# Side-chain replacements in a minibinder for dihydroneopterin aldolase

Our target is 7,8-dihydroneopterin aldolase from Acidithrix.

Target sequence: MTKGTNSSSFAIELGVVEVRDLVVRGIHGLLPSERLTPQDFSISLKMRLSIQDAALYDDISGTVDYSLAATIVEEIVQGMSFDLVERLGYVIALTLMERFDTILSIWVLVKKLRPPMPSDLAYVGVEVTLNRNGESD

Starting binder: GMSPEEARETAKLFALLTKLMAEHYQIRLARVERSPERNSPEGRRLKRLYREVIRAARRILRLFEQGRNAEALRLYKEAVAYGNANL

Predicted complex (target, then binder):
């Protein structure tokens, strides 16, 4: 009966559910050229949550449905038109945090893959992070 | 068909998206109202457009509150399309 504290065991830290480089066409930007036709945006997500129930018991209720998360992102990018990618990223982050109460923090990266500027670069982008612990009061 | 739980979660999602859409157009409306161009033909056009989408959003939210989800979703998609086509 003395095995508890001396047993070899591993602590499960918070996990991350990731969606990487989901490309969605949308109309977001201030410039007239950006408003004429849809452009490609790349959306990446990192959602931190407890994965203990999923890991220990193969229980899907303990995780985030990343197919649904991707669908929500597509609906936002295709269905709204913001002036700033900062607002787009914030709306994505807020919507996912409200939809999935298991998410403790979310990181969202929005990339413009073909920014309308003369510089020779791969993309410009914005990161937005929201944390649930700011709601503890 | 969608299950009753799936329908409820979809309604919650689109009610949130409707609130965020309305907030976006309220920000745009305030920006035009502070502009020296607020009474130009384009300024007047934009104010009308933004007010129309905000009114539609309020109606969509009432429909969700009444449980009229299919109707609310149809109107949501129409409001999005209207706003996008006229920006």
């Amino acid at each position: 009966m003395t095995k508890g504290t001396n047993s070899s065991s591993f602590a499960i830290e918070l996990g991350v559910v990731e969606v990487r480089d989901l490309v969605v066409r949308g109309i977001h930007g201030l410039l007239p050229s950006e408003r004429l036709t849809p452009q490609d945006f790349s959306i990446s997500l990192k959602m931190r949550l407890s994965i203990q129930d999923a890991a220990l018991y193969d229980d899907i209720s303990g995780t985030v449905d990343y197919s649904l998360a991707a669908t929500i992102v597509e609906e936002i990018v295709q269905g709204m038109s913001f002036d700033l990618v900062e607002r787009l990223g914030y709306v994505i982050a807020l919507t996912l945090m409200e939809r999935f109460d298991t998410i403790l923090s979310i990181w969202v990266l929005v990339k413009k893959l073909r920014p309308p500027m003369p510089s020779d670069l791969a993309y410009v982008g914005v990161e937005v992070t929201l944390n649930r612990n700011g709601e503890s009061d | 068909g969608m299950s009753p739980e799936e329908a409820r979660e979809t309604a919650k999602l689109f009610a949130l998206l409707t609130k965020l859409m309305a907030e976006h157009y309220q920000i745009r409306l305030a920006r035009v109202e502070r502009s020296p161009e607020r009474n130009s033909p384009e300024g007047r056009r934009l104010k009308r457009l933004y007010r129309e989408v905000i009114r539609a959003a309020r109606r969509i939210l009432r429909l969700f509150e009444q449980g009229r989800n299919a109707e609310a979703l149809r109107l949501y998609k129409e409001a999005v399309a209207y706003g996008n086509a006229n920006l």

Every structure and binding outcome here is a computed prediction, and none has been measured.

## Along the binder's first helix

We begin with Glu9→Asn + Leu17→Pro, and the predicted outcome for engagement of the target is a large loss. The variant cannot be placed reliably. In the starting binder, Glu9 forms a salt bridge with the target's Arg99, while Leu17 rests against its Ile76, Met80 and Thr95. Asparagine has no charge and proline disrupts helices, so either could be responsible. We keep the starting sequence.

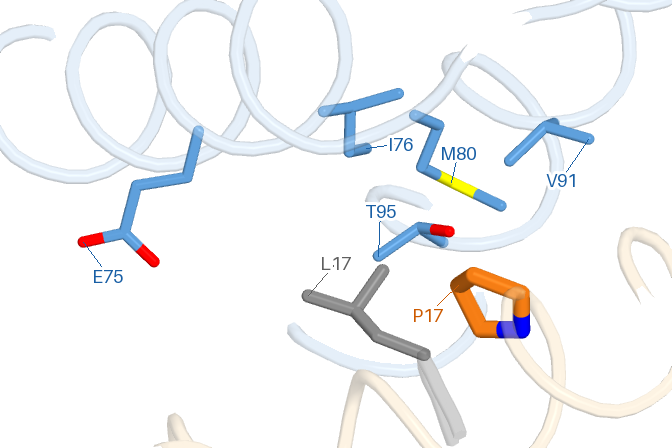
Leu17→Pro near the target's Ile76, Met80 and Thr95, with the old side chain in gray, the new one in orange and target residues in blue. In every panel, a dashed line is a polar contact in that particular model; the text counts only contacts that most of the models share.

The Leu13→Phe + Ala15→Ser variant's predicted binding outperforms the parent sequence. Leu13 reaches only the target's Ile72, whereas the broader ring also covers Glu75 and Thr95. Position 15 makes no lasting contact in either form. Farther along, the binder gains contacts with the target's Val91 and Met80 but loses hydrogen bonds to the Ser81 backbone. The ring is the likelier contributor, though it is not tested alone. Both replacements carry forward.

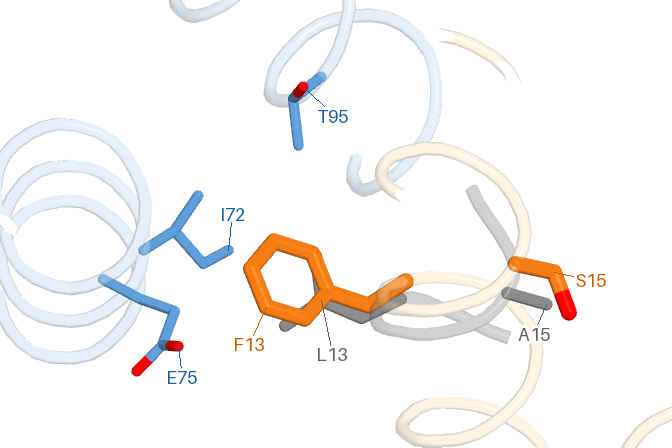
Leu13→Phe + Ala15→Ser, with the target's Ile72, Glu75 and Thr95.

Next comes Glu23→Asp + Lys77→His, and the predicted verdict is an improved binder. The shorter acid keeps the salt bridge to the target's Arg87. On helix 3, His77 just grazes the target's Glu75, where lysine had no consistent partner. The binder's Arg28 also recovers its hydrogen bond to the target's Ser81 backbone, which may help. This becomes the parent sequence.

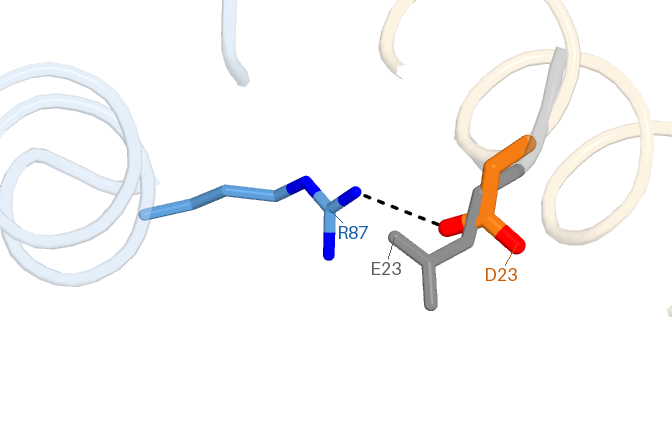
Glu23→Asp beside the target's Arg87.

With Phe14→Leu + Leu17→Ala + Leu87→Phe, the binder is predicted to hold the target far less tightly. No dependable complex emerges. In the parent sequence, Phe14 lies against the target's Glu75 and Leu17 against Ile76, while Leu87, in a loop, only brushes Ser81. Shrinking two neighboring side chains on one helix face plausibly leaves a gap, although the larger loop residue could also interfere.

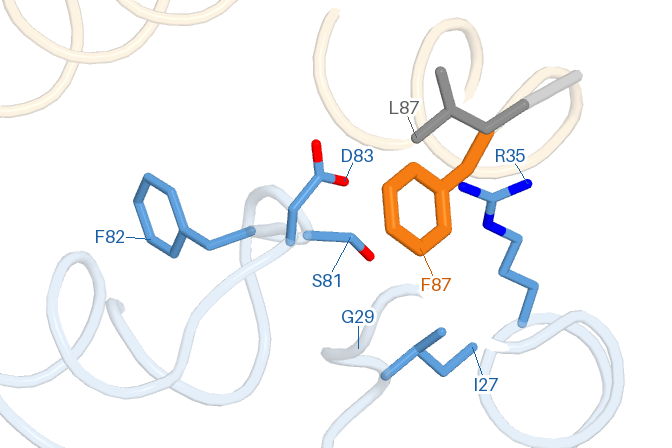
Leu87→Phe near the target's Arg35, Ser81, Phe82 and Asp83.

Put simply, Phe14→Leu + Leu17→Glu + Ile27→Phe makes this binder stick much less tightly in the prediction. Again the model finds no convincing placement. The binder's Ile27 was only marginally in touch with the target's Arg87. Glutamate at 17, however, would bring a charge up against the target's nonpolar Ile76, and burying an unpaired charge is usually costly. We adopt none of these replacements.

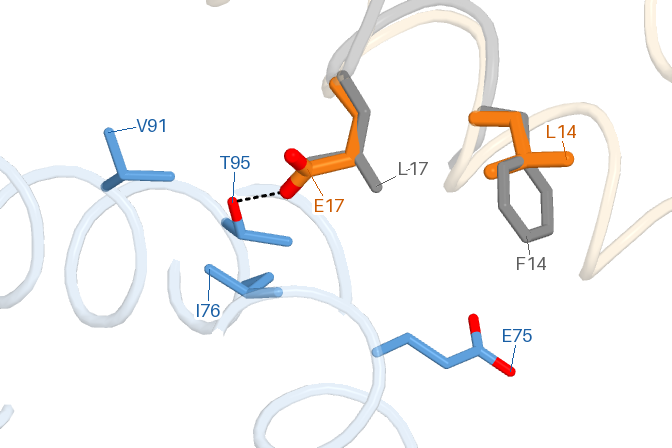
Leu17→Glu + Phe14→Leu, with the target's Glu75, Ile76, Val91 and Thr95.

## Around the target's Met80 loop

In terms of predicted binding, Asn84→His + Leu87→Asn is a long step backward from the parent sequence. Asn84, on helix 3, hydrogen-bonds to the backbone of the target's Gly79 and Ser81 and nestles against Met80 and Ser81. Histidine merely leans on Gly79, and Asn87 makes only glancing contacts. The binder's Met21, His24 and Tyr25 also lose the target's Met80, though Leu17 gains it. I suspect that the small amide at 84 helps seat this loop.

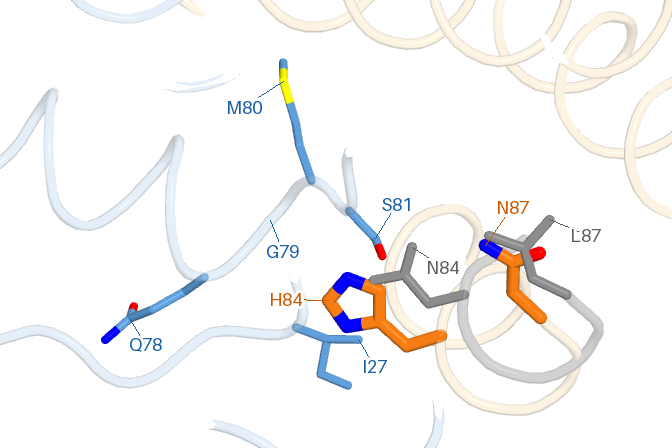
Asn84→His + Leu87→Asn beside the target's Gly79, Met80 and Ser81.

For Leu20→Tyr + His24→Val + Leu73→Arg, the computed outcome for target engagement is an improvement. Tyrosine keeps leucine's contacts with the target's Val91 and Leu94. Valine stays against Met80 and Phe82, giving up histidine's hydrogen bond to Arg87, and position 73 has no stable contact before or after. The binder's Val80 now meets the target's Met80 too. A better nonpolar fit may explain the gain, but we cannot apportion credit. All three enter the parent sequence.

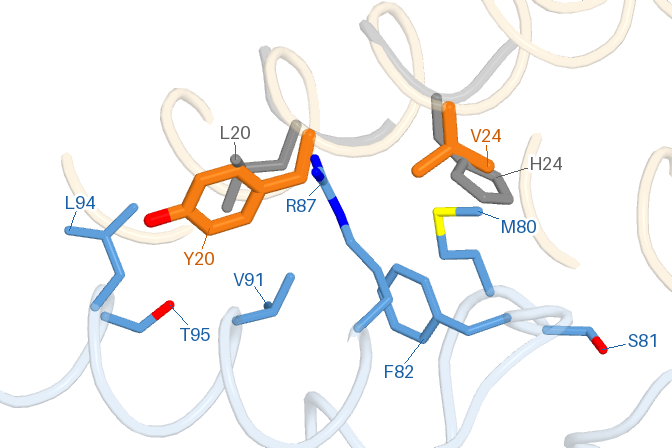
His24→Val + Leu20→Tyr, with the target's Met80, Phe82, Val91 and Leu94.

The Tyr20→Gln + Arg28→Asn + Asn84→Val variant's modelled binding falls far short of the parent sequence. Its placement is uncertain, so consider what is removed. Position 20 loses the ring that covers the target's Val91 and Leu94. Position 28 loses the charge that pairs with the target's Asp83, and valine's side chain at 84 cannot hydrogen-bond to the loop backbone.

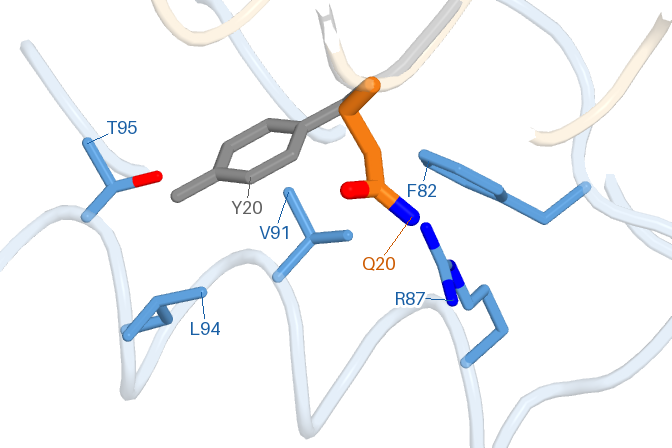
Tyr20→Gln near the target's Val91, Leu94 and Thr95, with the variant laid onto the parent sequence's pose.

## Across the target's helices

For Phe13→Ile + Asp23→Arg, the predicted verdict is a severely impaired binder. In the parent sequence, Phe13 spans the target's Ile72, Glu75, Ile76 and Thr95, but isoleucine reaches just Leu68 and Ile72. Asp23 is only lightly in touch with the target's Arg87 at this stage, and arginine finds no partner. Lost coverage and repulsion between like charges are both reasonable explanations.

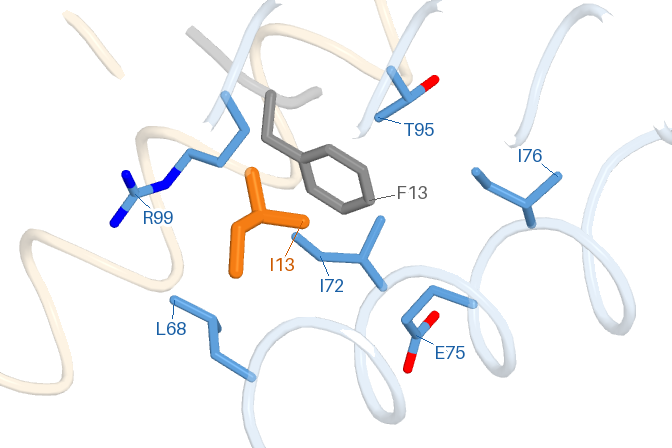
Phe13→Ile among the target's Leu68, Ile72, Glu75, Ile76 and Thr95.

With Glu9→Asp + Tyr20→Leu, the binder appears in the model to bind much less tightly. Yet Asp9 still forms the salt bridge to the target's Arg99, and Leu20 still meets Val91 and Leu94. Both side chains are smaller, but the contacts do not explain this result. The parent sequence stands.

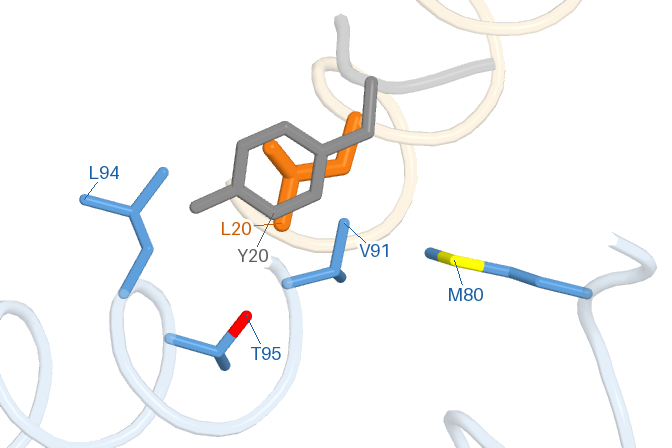
Tyr20→Leu, with the target's Val91, Leu94 and Thr95.

In short, Ala22→Leu + Ile27→Gly is expected to make this binder stick more tightly. Neither position holds a sustained contact with the target, before or after. What changes is that the binder's Tyr20 gains a hydrogen bond to the target's Thr95. The effect is presumably indirect, perhaps a small shift in how helix 1 sits. We carry both forward.

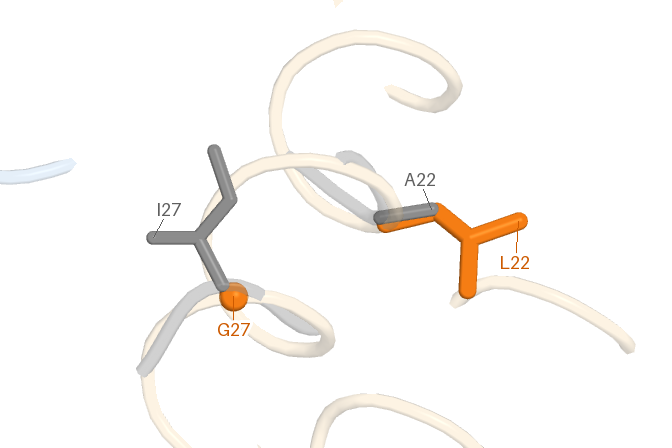
Ile27→Gly + Ala22→Leu, with no target residue close enough to be drawn.

As for predicted binding, Phe13→Met + Arg28→Glu + Arg31→Glu is a major step back. Methionine keeps the target's Ile72 and Glu75 but lets go of Ile76 and Thr95. Glu28 forfeits arginine's bonds to the target's Ser81 and Asp83, and Glu31 loses a faint contact with Asp83, an acid that may repel both. The binder's Asn84 adds a hydrogen bond to Ser81, but its Tyr20 hydrogen bond and Asp23 salt bridge disappear.

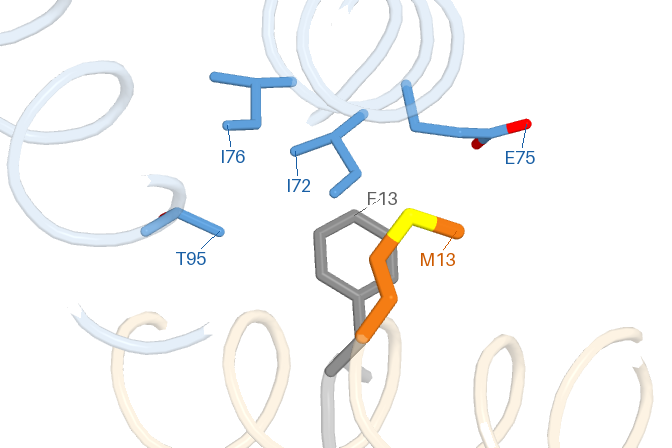
Phe13→Met, with the target's Ile72, Glu75, Ile76 and Thr95.

The modelled outcome of Phe14→Leu + Tyr20→Met for engagement of the target is a loss. Leucine no longer holds contact with the target's Glu75. Methionine still covers Val91 and Leu94 but has no hydroxyl to offer Thr95. Each replacement removes a ring and an interaction, so either may matter.

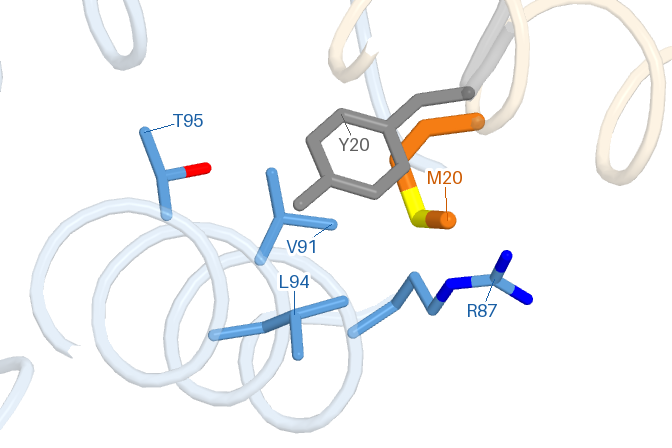
Tyr20→Met near the target's Val91, Leu94 and Thr95.

## The edge of helix 1 and the face of helix 3

The Glu9→Phe + Val80→Leu variant is predicted to underperform the parent sequence by a wide margin. Phe9 touches the target's Leu68, Ile72 and Arg99, but the salt bridge is gone. Leu80 keeps valine's contacts with the target's Gly79 and Met80, while the binder's Leu17 loses Ile76. The added bulk may push the helices away from their preferred fit.

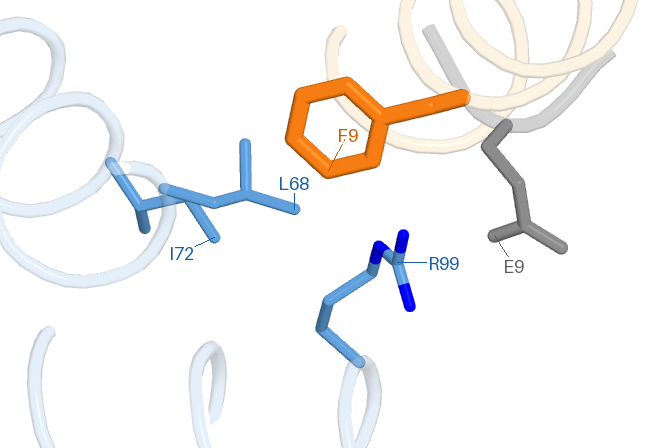
Glu9→Phe, with the target's Leu68, Ile72 and Arg99.

For Phe13→Ile + His77→Lys, the computed verdict is a greatly weakened binder. Lysine turns histidine's fleeting contact with the target's Glu75 into a salt bridge. Isoleucine, however, touches only Ile72 and Arg99, abandoning Glu75, Ile76 and Thr95. Every design that removes the ring at 13 fares much worse, which suggests it matters more than this new charge pair.

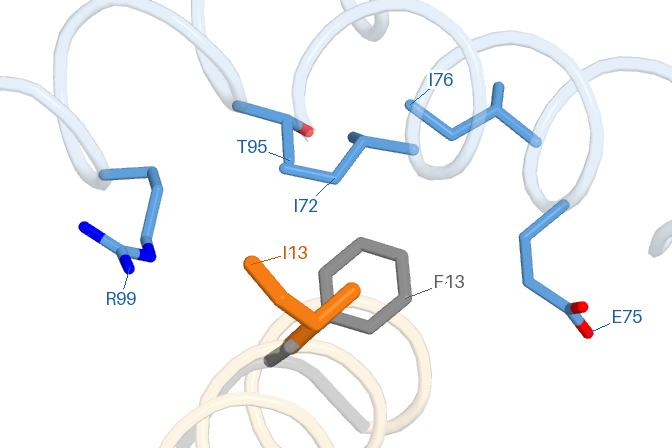
Phe13→Ile, with the target's Ile72, Glu75, Ile76, Thr95 and Arg99.

With Arg28→Met + Asn84→Tyr, the binder is expected to bind far less tightly. The model cannot settle on a complex. Methionine lacks the charge for the target's Asp83 and cannot donate arginine's hydrogen bond to Ser81. Tyrosine is probably too large to take asparagine's place against the Gly79 and Ser81 backbone. We retain the parent sequence.

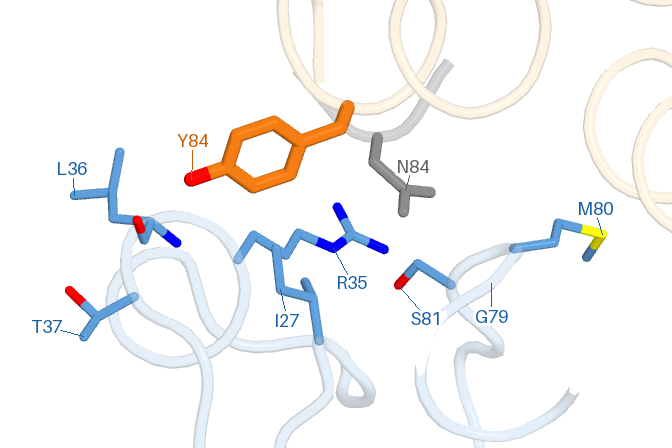
Asn84→Tyr near the target's Gly79, Met80 and Ser81, with the variant laid onto the parent sequence's pose.

## What the target asks of a binder

The best design overall is the one produced by Ala22→Leu + Ile27→Gly, which also inherits Phe13, Ser15, Tyr20, Asp23, Val24, Arg73 and His77. Its predicted binding is far better than that of the starting binder, and its interface is modelled with confidence.

Final binder: GMSPEEARETAKFFSLLTKYMLDVYQGRLARVERSPERNSPEGRRLKRLYREVIRAARRILRLFEQGRNAEARRLYHEAVAYGNANL

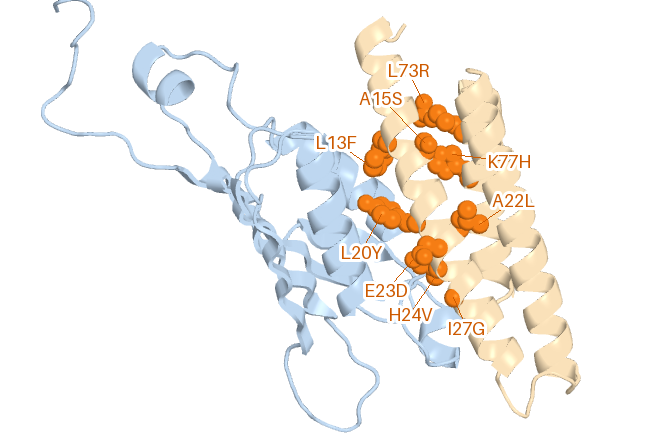
The whole final complex, with the target in pale blue, the binder in pale orange and the side chains that differ from the start as orange spheres.

Since the replacements always come in groups, lessons about single positions remain inferences. Against the target's helices, the predictions favor a broad, largely nonpolar face on binder helix 1. Phe13 spans Ile72, Glu75, Ile76 and Thr95, with Phe14 against Glu75, Leu16 against Thr95 and Glu98, and Leu17 against Ile76. Tyr20 covers Val91 and Leu94 while hydrogen-bonding to Thr95.

At the target's loop, they favor surrounding Met80 with the binder's Met21, Val24, Tyr25 and Val80, while a small amide, Asn84, bonds to the backbone. Complementary charges complete the interface: the binder's Glu9, Asp23 and Arg28 pair with the target's Arg99, Arg87 and Asp83, respectively.

The predictions argue against giving up the rings at binder positions 13, 14 and 20, putting proline, alanine or an acid at 17, adding bulk at 80, replacing Asn84, or removing or reversing those paired charges.